The target was the urease accessory protein UreE, from Gammaproteobacteria.

Target sequence: MIRLTRKSDQAVDTGVSLTLTYDQRIRSRLRVLLDDGREAGIFLERGICLRDGDSLISEDGLAVRVRAGDEALSCVRCDDPLLFARACYHLGNRHVALQIGPGRLSYPHDHVLDAMLRGLGLEVGLEQAPFEPEPGAYGAGHHAHDHRHHHDG

Starting minibinder: SFLERVLPDPADRERLRRFRRENFGPRADLGLDVFRAMYENRREAGLSRRAAARAAQEFLEEVAAQQ

All structures and changes in binding described here were predicted, not measured.

## Ser1Phe/Phe59Leu

Ser1Phe/Phe59Leu was a predicted regression from the starting design. The binder's Phe59, in helix 4, had rested on the target's Ala115, Met116 and Gly119. Leucine only grazed Ala115 and Gly119, perhaps being too small to cover that surface. At the binder's tip, Phe1 lost serine's faint contact with target Asp152. The binder shifted, and neither swap was kept.

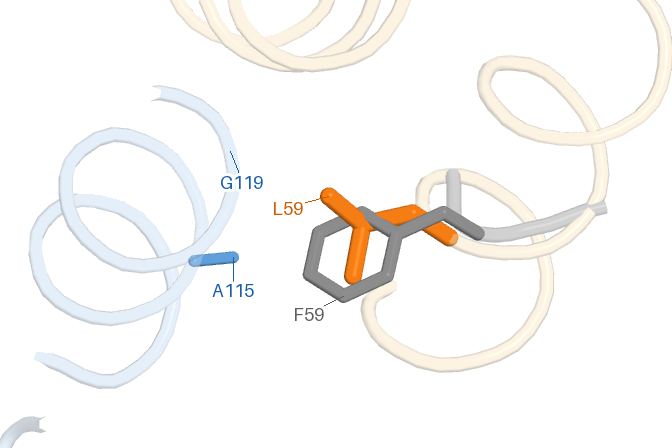
Phe59Leu by target Ala115 and Gly119, with the old side chain gray, the new one orange and target residues blue. The close-ups each come from a single predicted structure, whose polar contacts are dashed; the description keeps to bonds found in a majority of the models.

## Met38Tyr/Gln66Arg

For Met38Tyr/Gln66Arg, predicted binding held steady. In binder helix 3, Met38 had lain against target Met116, Gly119 and Leu120, whereas tyrosine reached only Gly119. Arg66 brought a positive charge near the target's Arg118. New packing by binder Asp33 and Val34 may have offset these drawbacks. The starting sequence remained the working design.

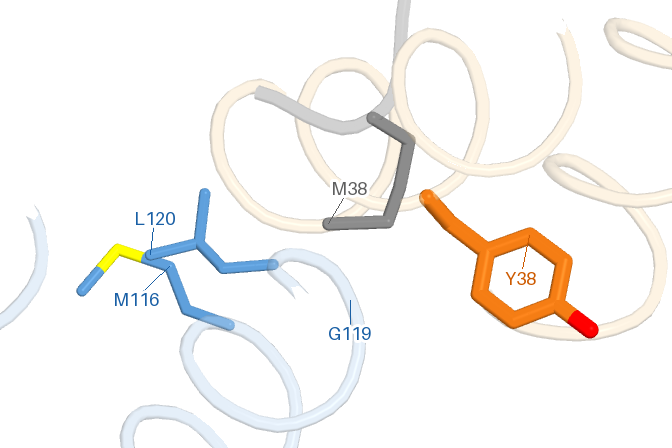
Met38Tyr by target Met116, Gly119 and Leu120.

## Asp33Lys/Ala37Asn/Gln66His

The Asp33Lys/Ala37Asn/Gln66His mutant was predicted to bind far less strongly than the working design. It could not be placed reliably, so only the old contacts offered clues. Lysine reversed the charge of Asp33, which had formed a salt bridge with target Arg94. Asparagine put a polar group where Ala37 had fitted against target His90 and Met116. Gln66 had lacked a regular partner.

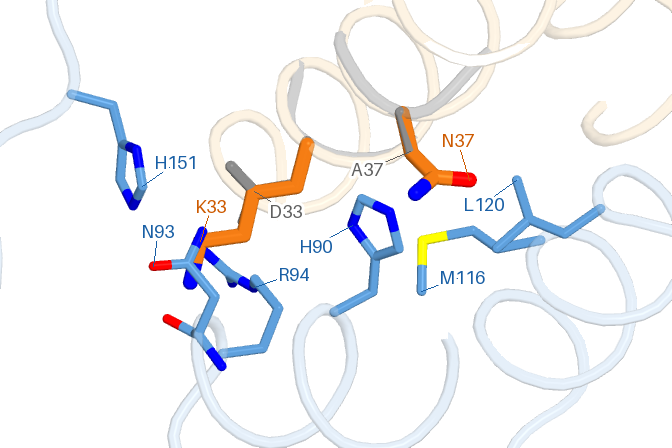
Ala37Asn and Asp33Lys near target His90, Arg94 and Met116.

## Met38Arg/Val63Phe

Met38Arg/Val63Phe was a large predicted regression. The binder docked differently, with Arg38 pairing with target Asp110 and Phe63 lying on target His95. Val63, in helix 4, had sat against target Val112 and Ala115, where a ring may have been too bulky. The two swaps' effects could not be separated.

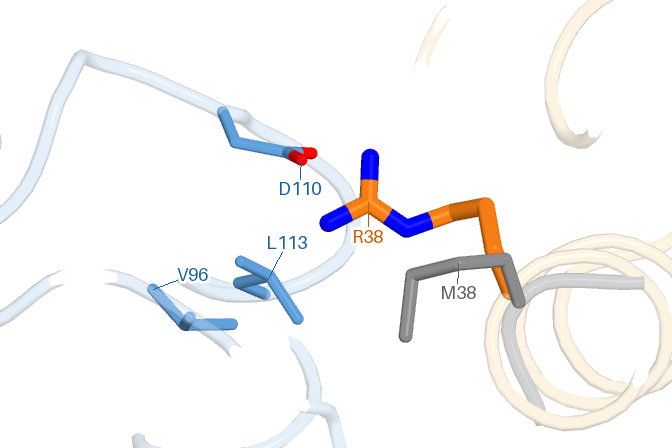
Met38Arg by target Val96, Asp110 and Leu113.

## Asn41Ala/Gln66Arg

With Asn41Ala/Gln66Arg, predicted binding deteriorated sharply, and no dependable bound arrangement emerged. Asn41, in binder helix 3, had leaned on target Leu120, and alanine offered less reach and no side-chain hydrogen bonding. Since Gln66Arg had been tolerated alongside Met38Tyr, Asn41Ala was the likelier cause.

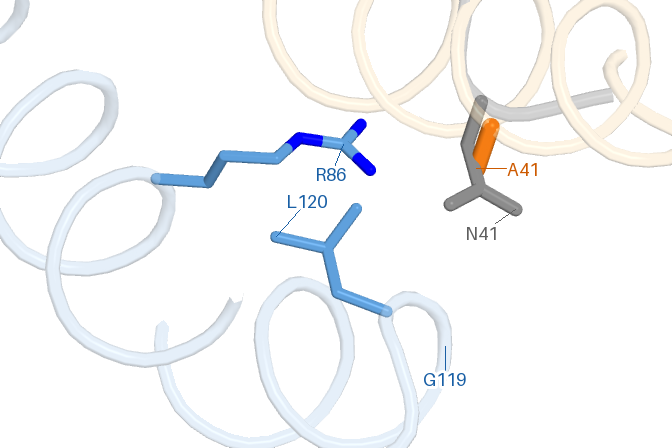
Asn41Ala near target Arg86, Gly119 and Leu120.

## Asp29Glu/Arg49Pro/Gln57Arg

The Asp29Glu/Arg49Pro/Gln57Arg mutant was expected to bind about as strongly as the working design. Binder Asp29 had only brushed target Arg94, and glutamate found no lasting partner. Binder Leu30 also slipped off Arg94. Positions 49 and 57, in helix 4, stayed clear of the target, which may explain why even proline was tolerated. The swaps were not kept.

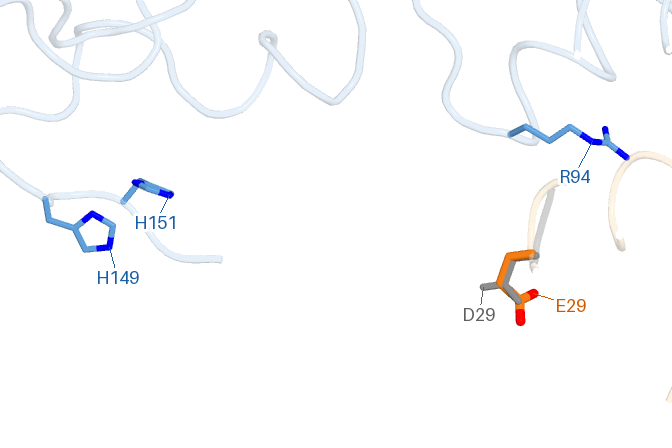
Asp29Glu near target Arg94, His149 and His151.

## Ser1Lys/Arg17Ser/Phe59Ile

Ser1Lys/Arg17Ser/Phe59Ile fell far behind the working design in the predictions, and its placement was uncertain. Binder Ser1 and Arg17 had made little or no contact. Suspicion therefore fell on Phe59Ile, which again replaced the broad ring over target Ala115, Met116 and Gly119 with a smaller, branched side chain.

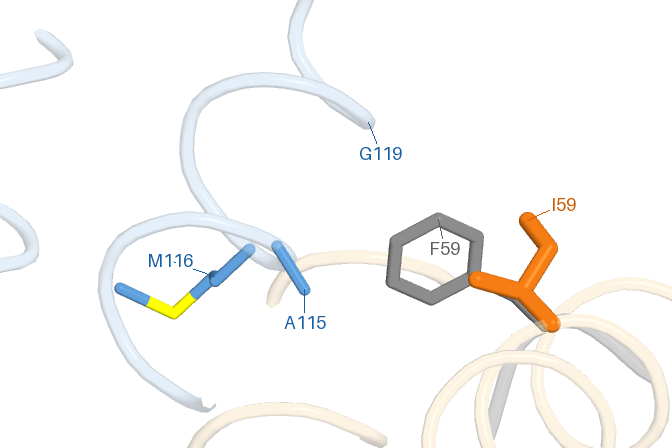
Phe59Ile near target Ala115, Met116 and Gly119.

## Leu16His/Met38Arg

For Leu16His/Met38Arg, predicted binding improved. Position 16, in helix 2, was away from the target before and after. Arg38 kept only methionine's contact with target Gly119, but binder Arg27, Asp33 and Val34 gained packing on target Val112, Met116 and Ala115, respectively.

Closer seating may have helped, although Met38Tyr/Gln66Arg had gained some of the same contacts without benefit. Met38Arg had also fared badly with Val63Phe, so it could not take the credit alone. This mutant became the working design.

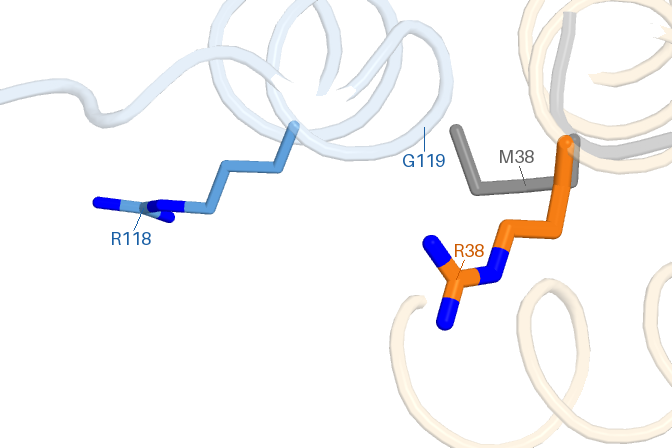
Met38Arg by target Arg118 and Gly119.

## Glu4Arg/Leu30Phe/Gln67Arg

The Glu4Arg/Leu30Phe/Gln67Arg mutant was modelled as binding far less strongly than the new working design. In helix 3, Phe30 kept leucine's contacts with target Val112 and Leu113 and added Arg94, with which binder Asp29 now formed a salt bridge. However, binder Phe59 left target Ala115, suggesting that the added bulk disturbed the fit. Position 4 remained out of contact, and position 67 remained marginal.

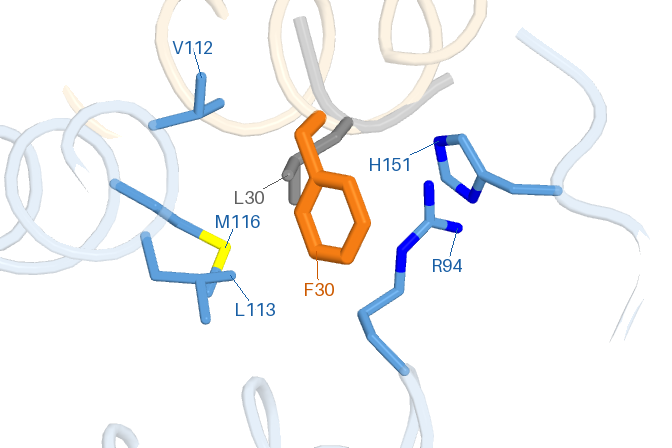
Leu30Phe by target Arg94, Val112 and Leu113.

## Leu30Tyr/Ala37Lys/Val63His

Leu30Tyr/Ala37Lys/Val63His was a predicted regression. Larger, more polar residues replaced nonpolar ones that had met the target helix running through Val112, Ala115 and Leu120. The binder moved to target His95: Tyr30 hydrogen-bonded to it, Lys37 lay against it while bonding to the backbone of target Asn93, and His63 skimmed it. These contacts apparently did not repay the lost packing.

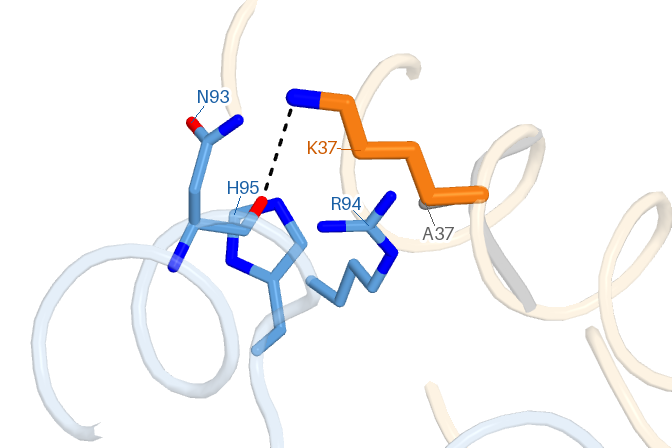
Ala37Lys by target Asn93, Arg94 and His95.

## Leu30Phe/Val34Ile

With Leu30Phe/Val34Ile, predicted binding deteriorated greatly. Phe30 again added target Arg94, and Ile34 kept valine's contacts with target Ala115 and Met116. Yet binder Phe24 lost target Val112, and Phe59 again lost Ala115. The repeat suggested that a ring at position 30 propped neighbouring residues off the target, though Leu30Phe was never tried alone.

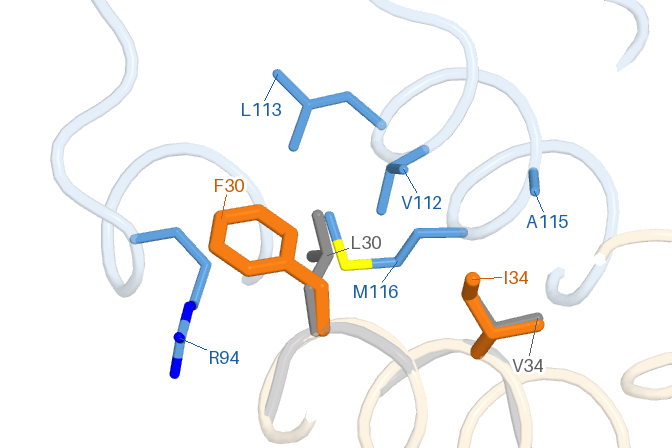
Leu30Phe and Val34Ile by target Arg94, Val112, Leu113, Ala115 and Met116.

## Asp33Val/Ala37Ser/Val63Arg

The Asp33Val/Ala37Ser/Val63Arg mutant was expected to bind much less strongly than the working design, and its position on the target was unresolved. Valine removed the charge that had paired with target Arg94. Serine added a hydroxyl where Ala37 had met target Met116, Gly119 and Leu120, and arginine put a long, charged chain where Val63 had met target Ala115. Any of these could have hurt.

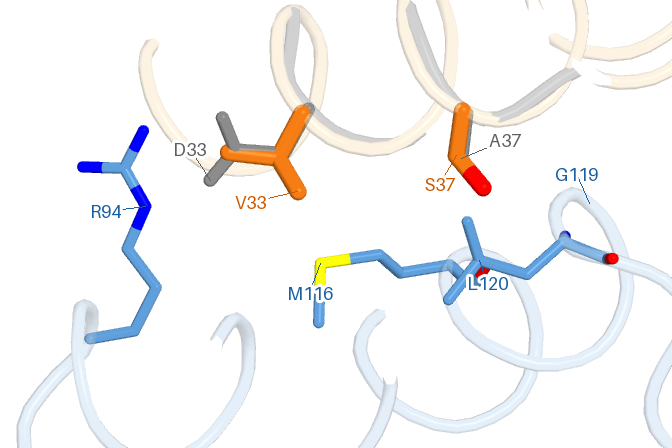
Ala37Ser and Asp33Val near target Arg94, Met116, Gly119 and Leu120.

## Arg27Asp/Asp29Glu/Val34Leu

Arg27Asp/Asp29Glu/Val34Leu was a steep predicted regression, with no trustworthy model of the complex. Arg27, in a binder loop, had paired with target Asp110 and lain on Val112, so aspartate would have set acid against acid. Leucine may also have crowded Val34's place on target Ala115 and Met116. Asp29Glu, tolerated earlier, was the least likely cause.

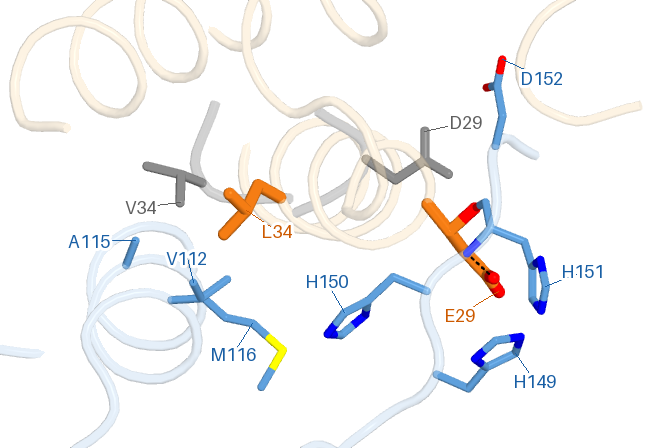
Val34Leu and Asp29Glu near target Ala115, Met116 and His151.

## Ala37Met/Phe59His/Gln67Asn

For Ala37Met/Phe59His/Gln67Asn, predicted binding dropped sharply, and the binder could not be positioned with confidence. Methionine may have overfilled alanine's space against target Met116, Gly119 and Leu120. Histidine kept a ring at position 59, but a smaller, more polar one than had covered target Ala115, Arg118 and Gly119. Binder Gln67 had made only glancing contacts.

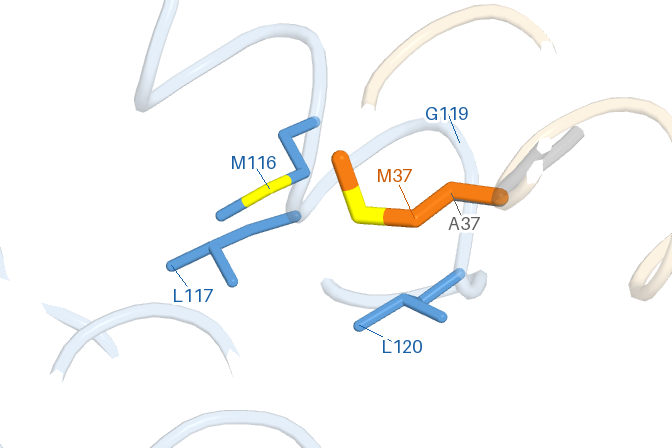
Ala37Met near target Met116, Gly119 and Leu120.

## Ala37Trp/Gln66Ser/Gln67Ala

The Ala37Trp/Gln66Ser/Gln67Ala mutant was predicted to bind far less strongly than the working design. Tryptophan retained target Met116 and Leu120 and reached His90, but lost Gly119, while binder Asn41 came off Leu120. The large ring may have wedged helix 3 away. At the binder's tail, Ser66 lost glutamine's contact with target His111, and Ala67 settled there instead.

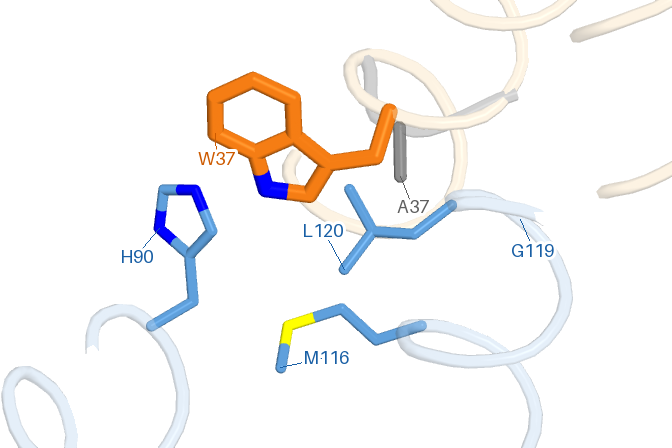
Ala37Trp by target His90, Met116, Gly119 and Leu120.

## Gly31Ala/Glu44Ala/Arg50Glu

Gly31Ala/Glu44Ala/Arg50Glu was a predicted improvement on the working design. The contacts did not explain it: none of the new residues steadily touched the target, and Glu44Ala removed a salt bridge with target Arg86. Alanine favors helices more than glycine, so Gly31Ala may have steadied binder helix 3, but no mutant tested it alone. All three swaps were kept.

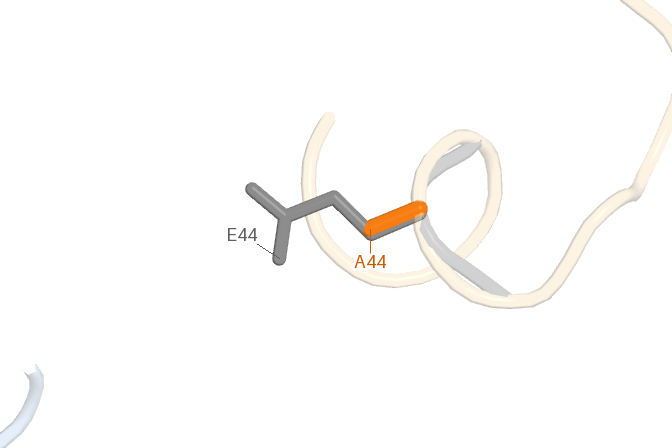
Glu44Ala, with no target residue close enough to be drawn.

## The design and its target

The best design overall combined Leu16His/Met38Arg with Gly31Ala/Glu44Ala/Arg50Glu. It was predicted to bind far better than the start, with a confidently modelled interface.

Final sequence: SFLERVLPDPADRERHRRFRRENFGPRADLALDVFRARYENRRAAGLSREAAARAAQEFLEEVAAQQ

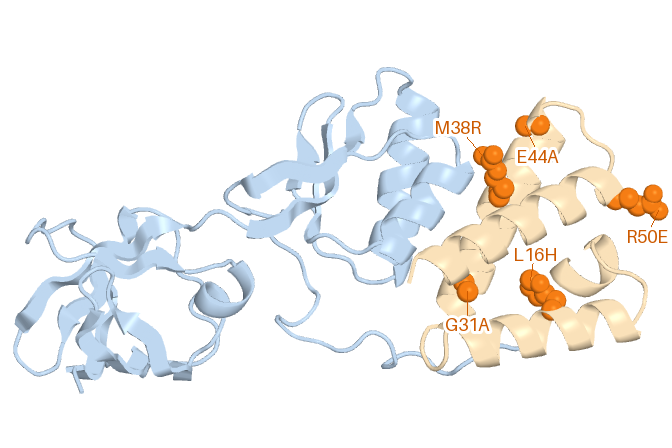
The whole final complex, with the target pale blue, the binder pale orange and side chains that differ from the start as orange spheres.

The predictions favored a close, mostly nonpolar fit along the target helix from His111 to Leu120. On the binder, that meant leucine at 30 against target Val112 and Leu113, valine at 34 against Ala115 and Met116, and a small alanine at 37 against Gly119 and Leu120. Binder Phe24 added cover on target Val112, Phe59 supplied a broad ring over Ala115, Arg118 and Gly119, and a compact Val63 met His111 and Ala115.

Around that core, the predictions favored a positive residue at binder position 27 for target Asp110, a negative one at 33 for target Arg94, and Asn41, which in the final design hydrogen-bonded to the backbone of target Leu120. Position 38 accepted arginine or tyrosine in some combinations, and the salt bridge from position 44 appeared dispensable.

Since swaps always came in groups, the lesson for any one position remained an inference. The predictions consistently disfavored mutants with extra bulk at binder positions 30, 34, 37 or 63, polar groups at 37 or 63, a shortened Asn41, a replacement for Phe59, or loss of the matching charge at 27 or 33.